A tryptophan lies on one strand of this target, a DUF4387 domain-containing protein from Bacillota, among leucine, isoleucine and valine side chains, with charged residues nearby. The binder was a 123-residue nanobody, numbered sequentially along its chain. Every structure and outcome here was computed from a model, and none was measured in an assay.

The target: MRLMDYAEVIRSKNASPFITTLDIFFSDGEKYQTVRDSEAITPQAIAELYKIPLEDVLGIWFVDECLGIKISFLKPVPSDDPTCADLYGAQQSSPLFELNID

The starting nanobody: QVQLQESGGGLVQAGSSLRLACAATGSGYEIILFGWYRQAPGKQRGMVAIITTRGSTRYADSVKGRFTISRDNAKNTVYLQMNSLKPEDTATYYCHAAAIDLESEFGELEDYWGQGTQVTVSS

Co-folded model of the target and the binder:
């Protein structure tokens, strides 16, 4: 099953000129716990999914009180990757939809 | 909240070096990125260098090989070592921090800016 099958909300926010933050909210504690315990959301998984160096994943925070996951990473530099430049403005959260939780 | 205080600016001759420092104070936050930006008269503020908590760095093309950003986690301070200074480097240099408050309900990431320090490079 994919992350989009568990999450209530998956959204992106621009938090500074160079940081993208992704927020994942769940309406159900059991769904949240399933995703958290799966260990599918890791710095390595995010780096692979967004095609960025591992060191550019700045943090992943599991906030049990809100049934939420916050992910922050350094935006890709568009100078040497035209595909990343095309993805920046429109679909920053969409790679998360298809992340496998199984 | 975070307060940022820059130091180390001044007037120097071309070819000289300067080291800027920016001390971050405050409580209840986690700084995940520091940056240096600069603004010359009549220009937009632009990124010079950034450094993350994981040590990743990025530089503007115009300063690569001449400038080095670094941080001292014990002092919560970021530095910009500026070597081989050129008249084109003349600007007000601003310290930036992106910080998160994990003690709030879902922790917001906020930007903080210093007041700026002037660097002037004469030919």
């Amino acid at each position: 099953m994919r992350l989009m099958d568990y999450a209530e909300v998956i959204r992106s926010k621009n938090a500074s000129p160079f940081i993208t933050t992704l927020d994942i909210f769940f309406s159900d504690g059991e769904k949240y716990q399933t995703v958290r315990d799966s260990e599918a959301i890791t710095p390595q998984a995010i780096a692979e999914l967004y095609k960025i160096p591992l060191e550019d994943v700045l943090g992943i925070w599991f906030v049990d009180e809100c049934l939420g996951i916050k992910i922050s990473f350094l935006k890709p530099v568009p100078s040497d990757d035209p595909t990343c430049a095309d993805l920046y403005g429109a679909q920053q959260s969409s790679p998360l939809f298809e992340l496998n939780i199984d | 909240q975070v307060q940022l205080q820059e130091s180390g600016g001044g007037l120097v001759q071309a070819g000289s070096s300067l080291r800027l420092a920016c001390a971050a104070t405050g409580s209840g936050y986690e700084i995940i990125l520091f940056g240096w930006y600069r603004q010359a008269p009549g220009k937009q503020r632009g990124m010079v260098a950034i450094i993350t908590t994981r040590g990743s760095t990025r530089y503007a093309d115009s300063v690569k090989g001449r400038f080095t950003i670094s941080r001292d986690n014990a002092k919560n301070t970021v530095y910009l070592q500026m070597n081989s200074l050129k008249p084109e480097d003349t600007a007000t240099y601003y310290c930036h921090a992106a910080a998160i408050d994990l003690e709030s309900e879902f922790g917001e990431l906020e930007d903080y800016w210093g007041q700026g320090t002037q660097v002037t490079v004469s030919s």

At the start, the binder's CDR1 lay against the target's Ile19, Leu58 and Trp61, while CDR2 reached Asp56 and Leu74. Framework residues met the target's Phe18, and CDR3 set Phe106 against its strands. Each variant was compared with the best design so far, called the reference.

Alanine in place of Gly107, in CDR3, seemed to enhance predicted affinity. Glycine had only grazed the target's Lys70, whereas alanine rested against both Lys70 and Trp61. The methyl group probably filled a small gap and may have stiffened the loop. This variant became the reference.

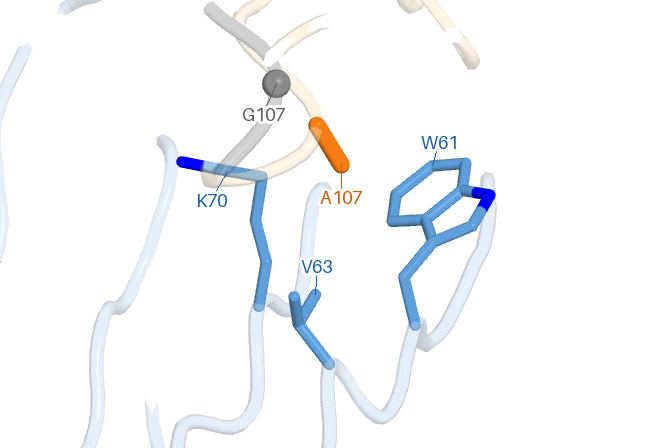
Alanine in place of Gly107 near Trp61, Val63 and Lys70, with the old side chain gray, the new one orange and target residues blue. Only one of the repeated predictions is pictured each time, with dashes for its possible hydrogen bonds; the text goes by what most predictions agree on, which may be fewer bonds.

With glutamate in place of Ile50, tyrosine for Thr52 and histidine for Arg54 in CDR2, plus lysine for Glu108 in CDR3, predicted binding fell sharply. No reliable complex emerged. Ile50 had covered the target's Phe18, and Thr52 its Leu58 and Leu74, so charge or bulk on those greasy surfaces may have hurt.

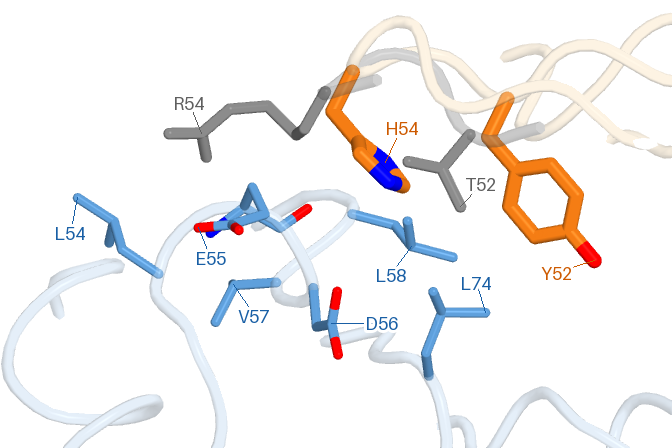
Histidine in place of Arg54 and tyrosine in place of Thr52, near the target's Glu55, Val57, Leu58 and Leu74.

Glutamate in place of Ala98, in CDR3, brought a predicted gain. Alanine had hardly reached the target's Ser16 and Ile19. The longer glutamate hydrogen-bonded to the serine and leaned on the isoleucine, apparently suiting a spot that is part polar and part greasy. The binder's Arg58 also picked up the target's Val77, and the change was kept.

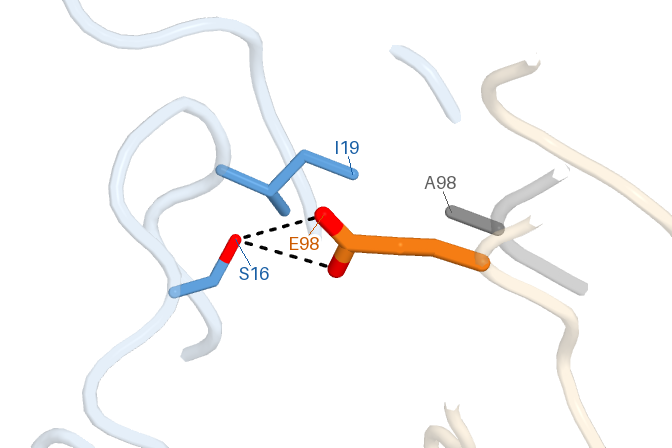
Glutamate in place of Ala98, beside the target's Ser16 and Ile19.

For leucine in place of Ile32 in CDR1, with isoleucine for Glu105 in CDR3, modelled affinity was higher. Leucine still touched the target's Ile19 and Trp61 but let go of Leu58. Glu105 had only skimmed the target's Val63 and Cys66, while isoleucine settled against Trp61, Val63 and Lys70 and made a backbone hydrogen bond to Lys70. The binder's Phe106 gained a backbone bond to the target's Lys13 too. Hydrocarbon plausibly suited this patch better than a charge, though neither change was tested alone. Both were carried forward.

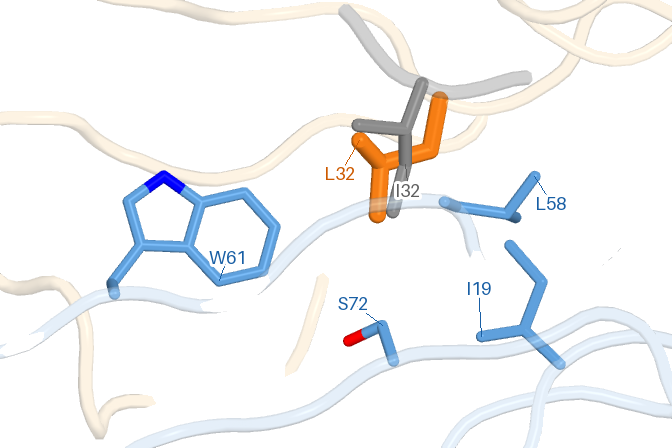
Leucine in place of Ile32, among the target's Ile19, Leu58 and Trp61.

Two changes were made in CDR2, valine in place of Thr53 and tyrosine for Arg58, and the predicted outcome was a steep decline. Valine met the target's Leu58 as threonine had. Tyrosine kept the target's Leu74 and hydrogen-bonded to Asp56, but lost arginine's contact with Val77 and its bond to the Lys75 backbone. Arginine's long, flexible reach may have mattered.

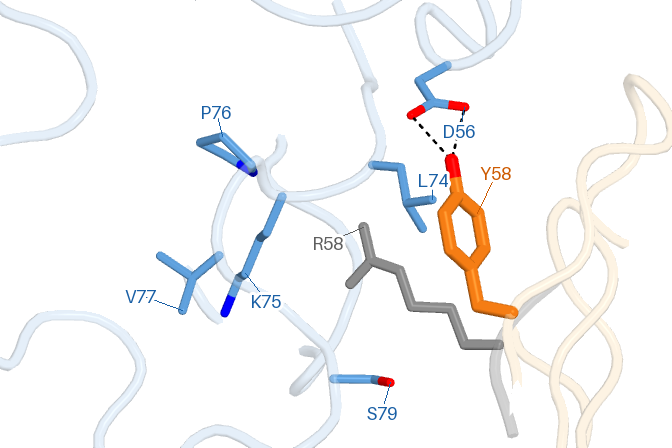
Tyrosine in place of Arg58, near the target's Asp56, Leu74, Lys75 and Val77.

Tryptophan in place of Ile105, with arginine for Phe106, seemed to diminish predicted affinity greatly. Phenylalanine had nestled among the target's Asp23, Phe25, Val63, Cys66, Gly68, Ile69 and Lys70, and arginine managed only a backbone bond to Lys70. Tryptophan exchanged isoleucine's contacts for Cys66. The pair evidently fitted this largely nonpolar surface poorly.

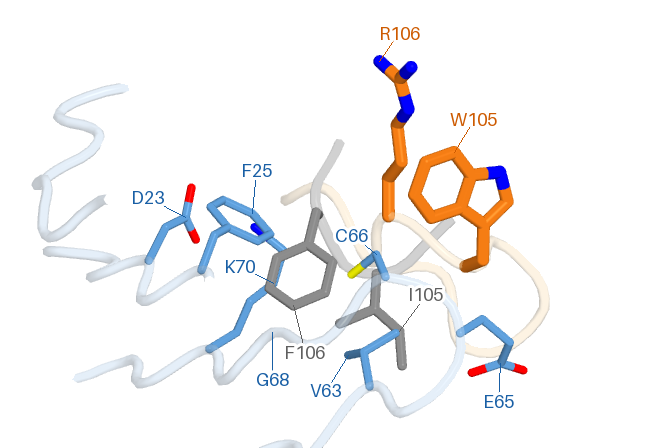
Arginine in place of Phe106 and tryptophan in place of Ile105, near the target's Phe25, Val63, Cys66 and Lys70.

With methionine in place of Glu30 in CDR1, isoleucine for Thr52, histidine for Arg54 and tyrosine for Arg58, computed binding dropped far below the reference. The pose was too uncertain to read. Both arginines had hydrogen-bonded to the target's backbone, at Val57 and Lys75, but no single change could be blamed.

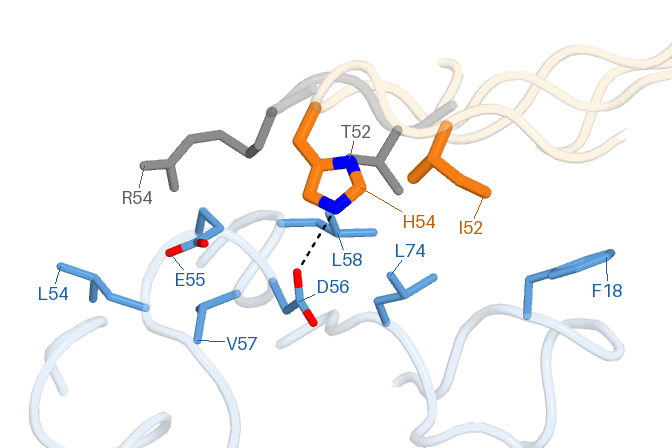
Histidine in place of Arg54 and isoleucine in place of Thr52, near the target's Glu55, Val57, Leu58 and Leu74.

Tyrosine in place of Glu30, asparagine for Ser56, leucine for Arg58 and tyrosine for Phe106 gave a large predicted loss, again without a dependable structure. Ser56 had hydrogen-bonded to the target's Asp56. Leucine could not reproduce arginine's side-chain bond, and tyrosine's hydroxyl may have crowded the surroundings of position 106.

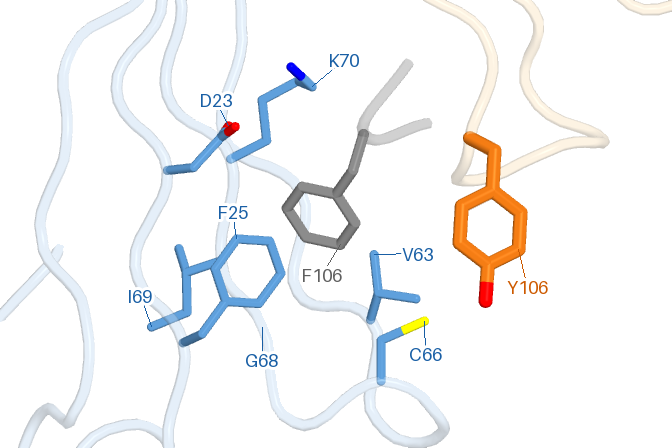
Tyrosine in place of Phe106, laid onto the earlier pose, with the target's Asp23, Phe25, Val63 and Lys70.

For threonine in place of Arg54, predicted affinity was similar. Arginine had lain against the target's Glu55 and Leu58 and bonded to the Val57 backbone. Threonine bonded to the Glu55 backbone instead, so one hydrogen bond seemingly stood in for another. The reference stayed.

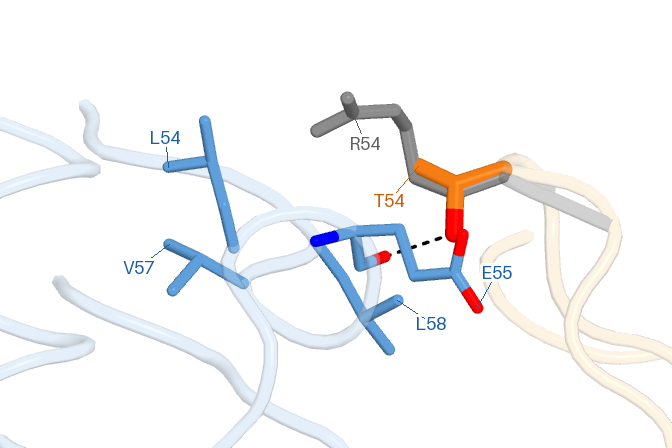
Threonine in place of Arg54, beside the target's Glu55, Val57 and Leu58.

CDR3 received phenylalanine in place of Leu109, and the modelled result was a severe decline. Leucine had touched the target's Ala15 and Ile19, while the ring went to Lys70 and Ser72. The binder's Ile105 lost Trp61 and its backbone bond to Lys70, and Leu32 lost Ile19, suggesting that this large nonpolar ring displaced its neighbours.

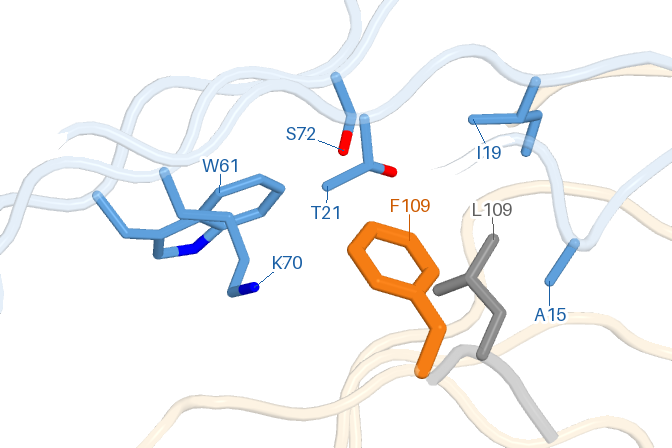
Phenylalanine in place of Leu109, near the target's Ala15, Ile19, Lys70 and Ser72.

Phenylalanine in place of Leu33, in CDR1, appeared to weaken predicted binding drastically, and the model could not place the nanobody with confidence. Leucine had fitted against the target's Phe18 and Ile19, where there was probably too little room for a rigid ring.

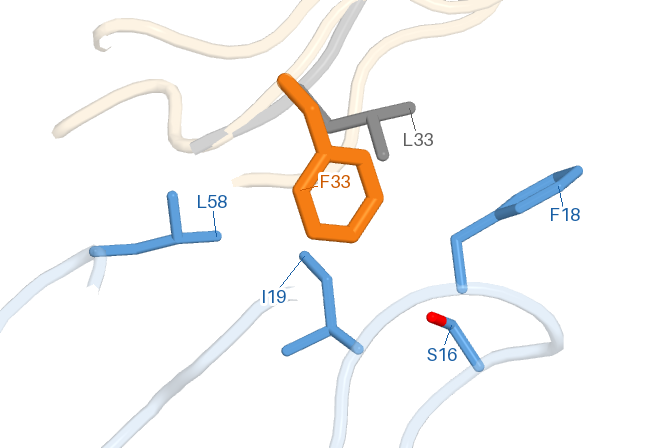
Phenylalanine in place of Leu33, laid onto the earlier pose, with the target's Ser16, Phe18 and Ile19.

With serine in place of Thr52, predicted binding stayed level. Threonine had contacted the target's Leu58 and Leu74, while serine merely brushed Leu58, so the methyl group apparently contributed little. The reference kept threonine.

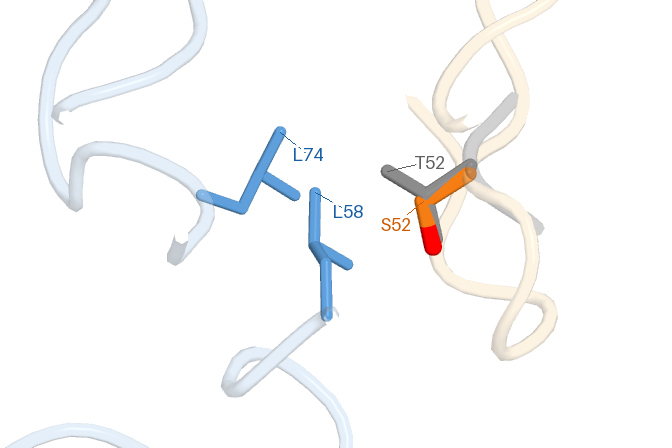
Serine in place of Thr52, by the target's Leu58 and Leu74.

Threonine in place of Leu32, glutamine for Arg58, arginine for Ile105 and tyrosine for Phe106 led to a heavy predicted loss and no trustworthy pose. Leu32 and Ile105 had both rested on the target's Trp61, and polar replacements may have left its ring poorly covered.

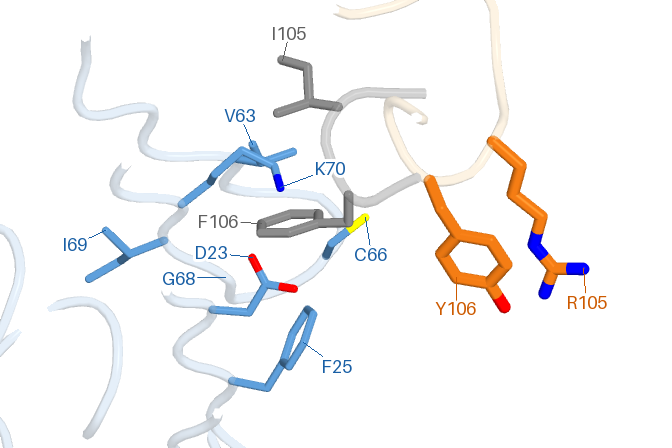
Tyrosine in place of Phe106 and arginine in place of Ile105, laid onto the earlier pose, with the target's Phe25, Val63 and Lys70.

For threonine in place of Arg54 together with aspartate for Glu108, computed affinity was about the same. Threonine again found the target's Glu55 backbone, and aspartate formed a salt bridge with Lys13, which glutamate had scarcely touched. The contacts did not explain why this bridge brought no gain, and neither change was kept.

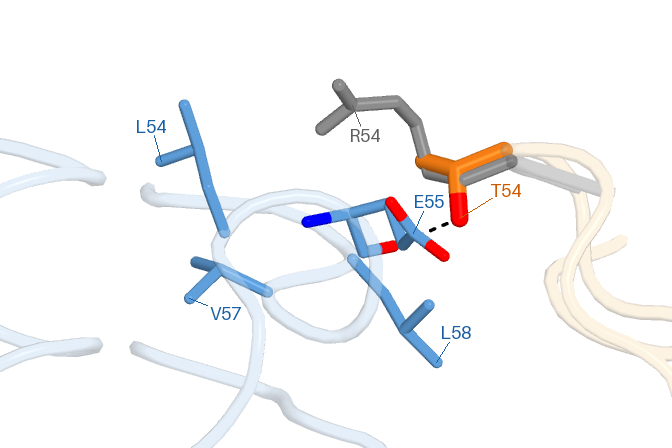
Threonine in place of Arg54, with the target's Glu55, Val57 and Leu58.

Phenylalanine went in place of Leu33, asparagine replaced Thr52, proline Ile105 and phenylalanine Ala107, and predicted binding declined steeply. No convincing complex formed. The change at position 33 had done as much alone, so little could be inferred about the others.

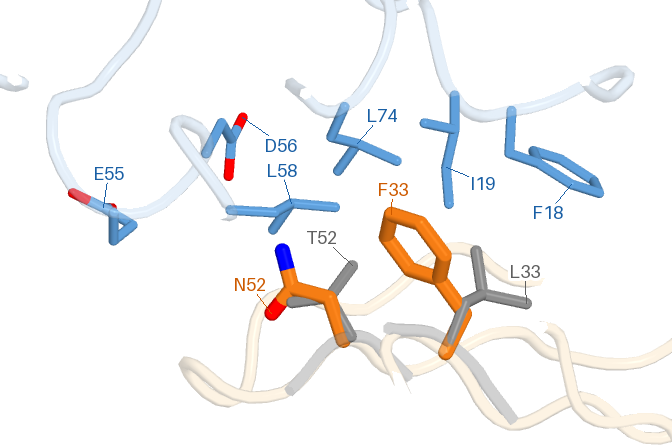
Phenylalanine in place of Leu33 and asparagine in place of Thr52, laid onto the earlier pose, with the target's Phe18, Ile19, Leu58 and Leu74.

Asparagine in place of Thr53, threonine for Arg54, histidine for Leu109 and aspartate for Glu110 seemed to raise predicted affinity. Thr53 had simply leaned on the target's Leu58, whereas asparagine hydrogen-bonded to its backbone. Thr54 and the binder's Ser56 both bonded to the target's Glu55 backbone. Histidine left Ala15 and Ile19 for the target's Lys70, much as phenylalanine had, but this smaller, polar ring made a hydrogen bond and Ile105 kept its contacts. Position 110 had no lasting contact before or after. The added bonds may explain the gain, and all four changes entered the reference.

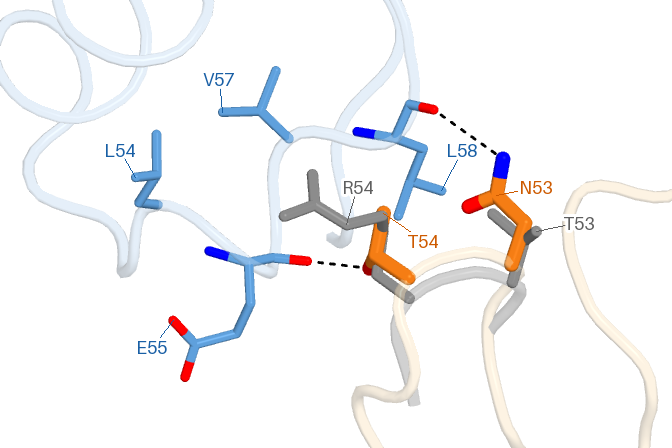
Threonine in place of Arg54 and asparagine in place of Thr53, along the target's Glu55, Val57 and Leu58.

With methionine in place of Glu30 and glutamine for Phe106, modelled binding fell a long way, and the nanobody took a different pose. Position 30 remained marginal. Of phenylalanine's many partners on the target, glutamine kept only Phe25, adding a backbone bond to Arg11. Losing the ring probably removed an anchor.

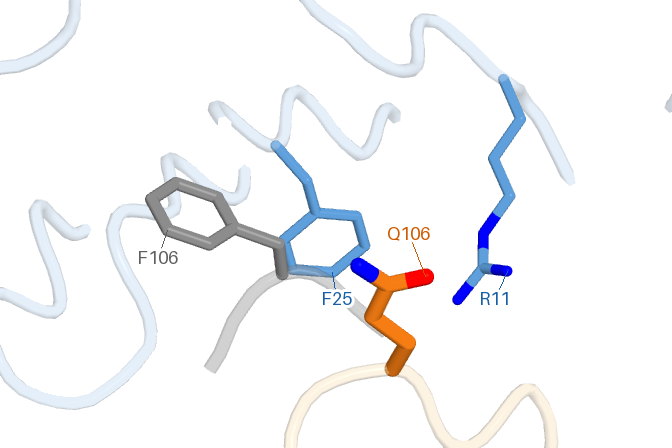
Glutamine in place of Phe106, with the old binder laid onto the new pose, near the target's Arg11 and Phe25.

The best design therefore carried Leu32, Asn53, Thr54, Glu98, Ile105, Ala107, His109 and Asp110. Its predicted binding was far better than at the start, with a confidently modelled interface.

The final nanobody: QVQLQESGGGLVQAGSSLRLACAATGSGYEILLFGWYRQAPGKQRGMVAIITNTGSTRYADSVKGRFTISRDNAKNTVYLQMNSLKPEDTATYYCHAEAIDLESIFAEHDDYWGQGTQVTVSS

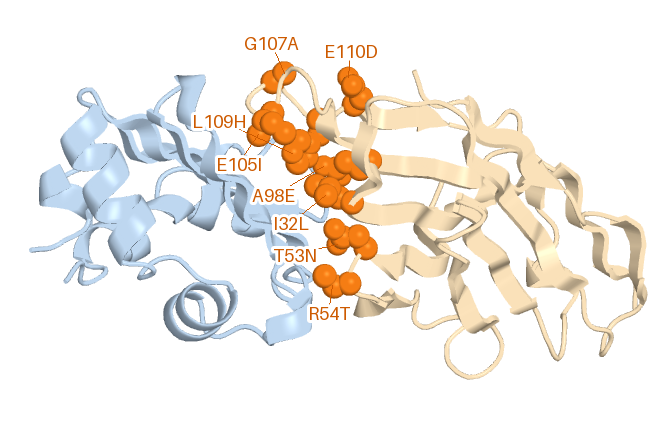
The final complex, with the target pale blue, the binder pale orange and side chains that differ from the start as orange spheres.

For this target, the predictions favored a nonpolar core. The binder's Phe106 covered the strands around Phe25 and Val63, Leu32 and Ile105 lay on Trp61, and Leu33 met Phe18 and Ile19. Alanine did better than glycine at 107. Around that core they favored hydrogen-bonding side chains: Glu98 to the target's Ser16, Arg58 to its Lys75 backbone and, as a group, Asn53, Thr54 and His109 to its Leu58, Glu55 and Lys70. Position 52 tolerated serine or threonine, and 54 arginine or threonine.

The clearest thing to avoid was phenylalanine at binder position 33 or 109, each a large predicted loss on its own. Every variant that replaced Arg58 or Phe106 also fared far worse, though always alongside other changes, so the predictions favored leaving both in place.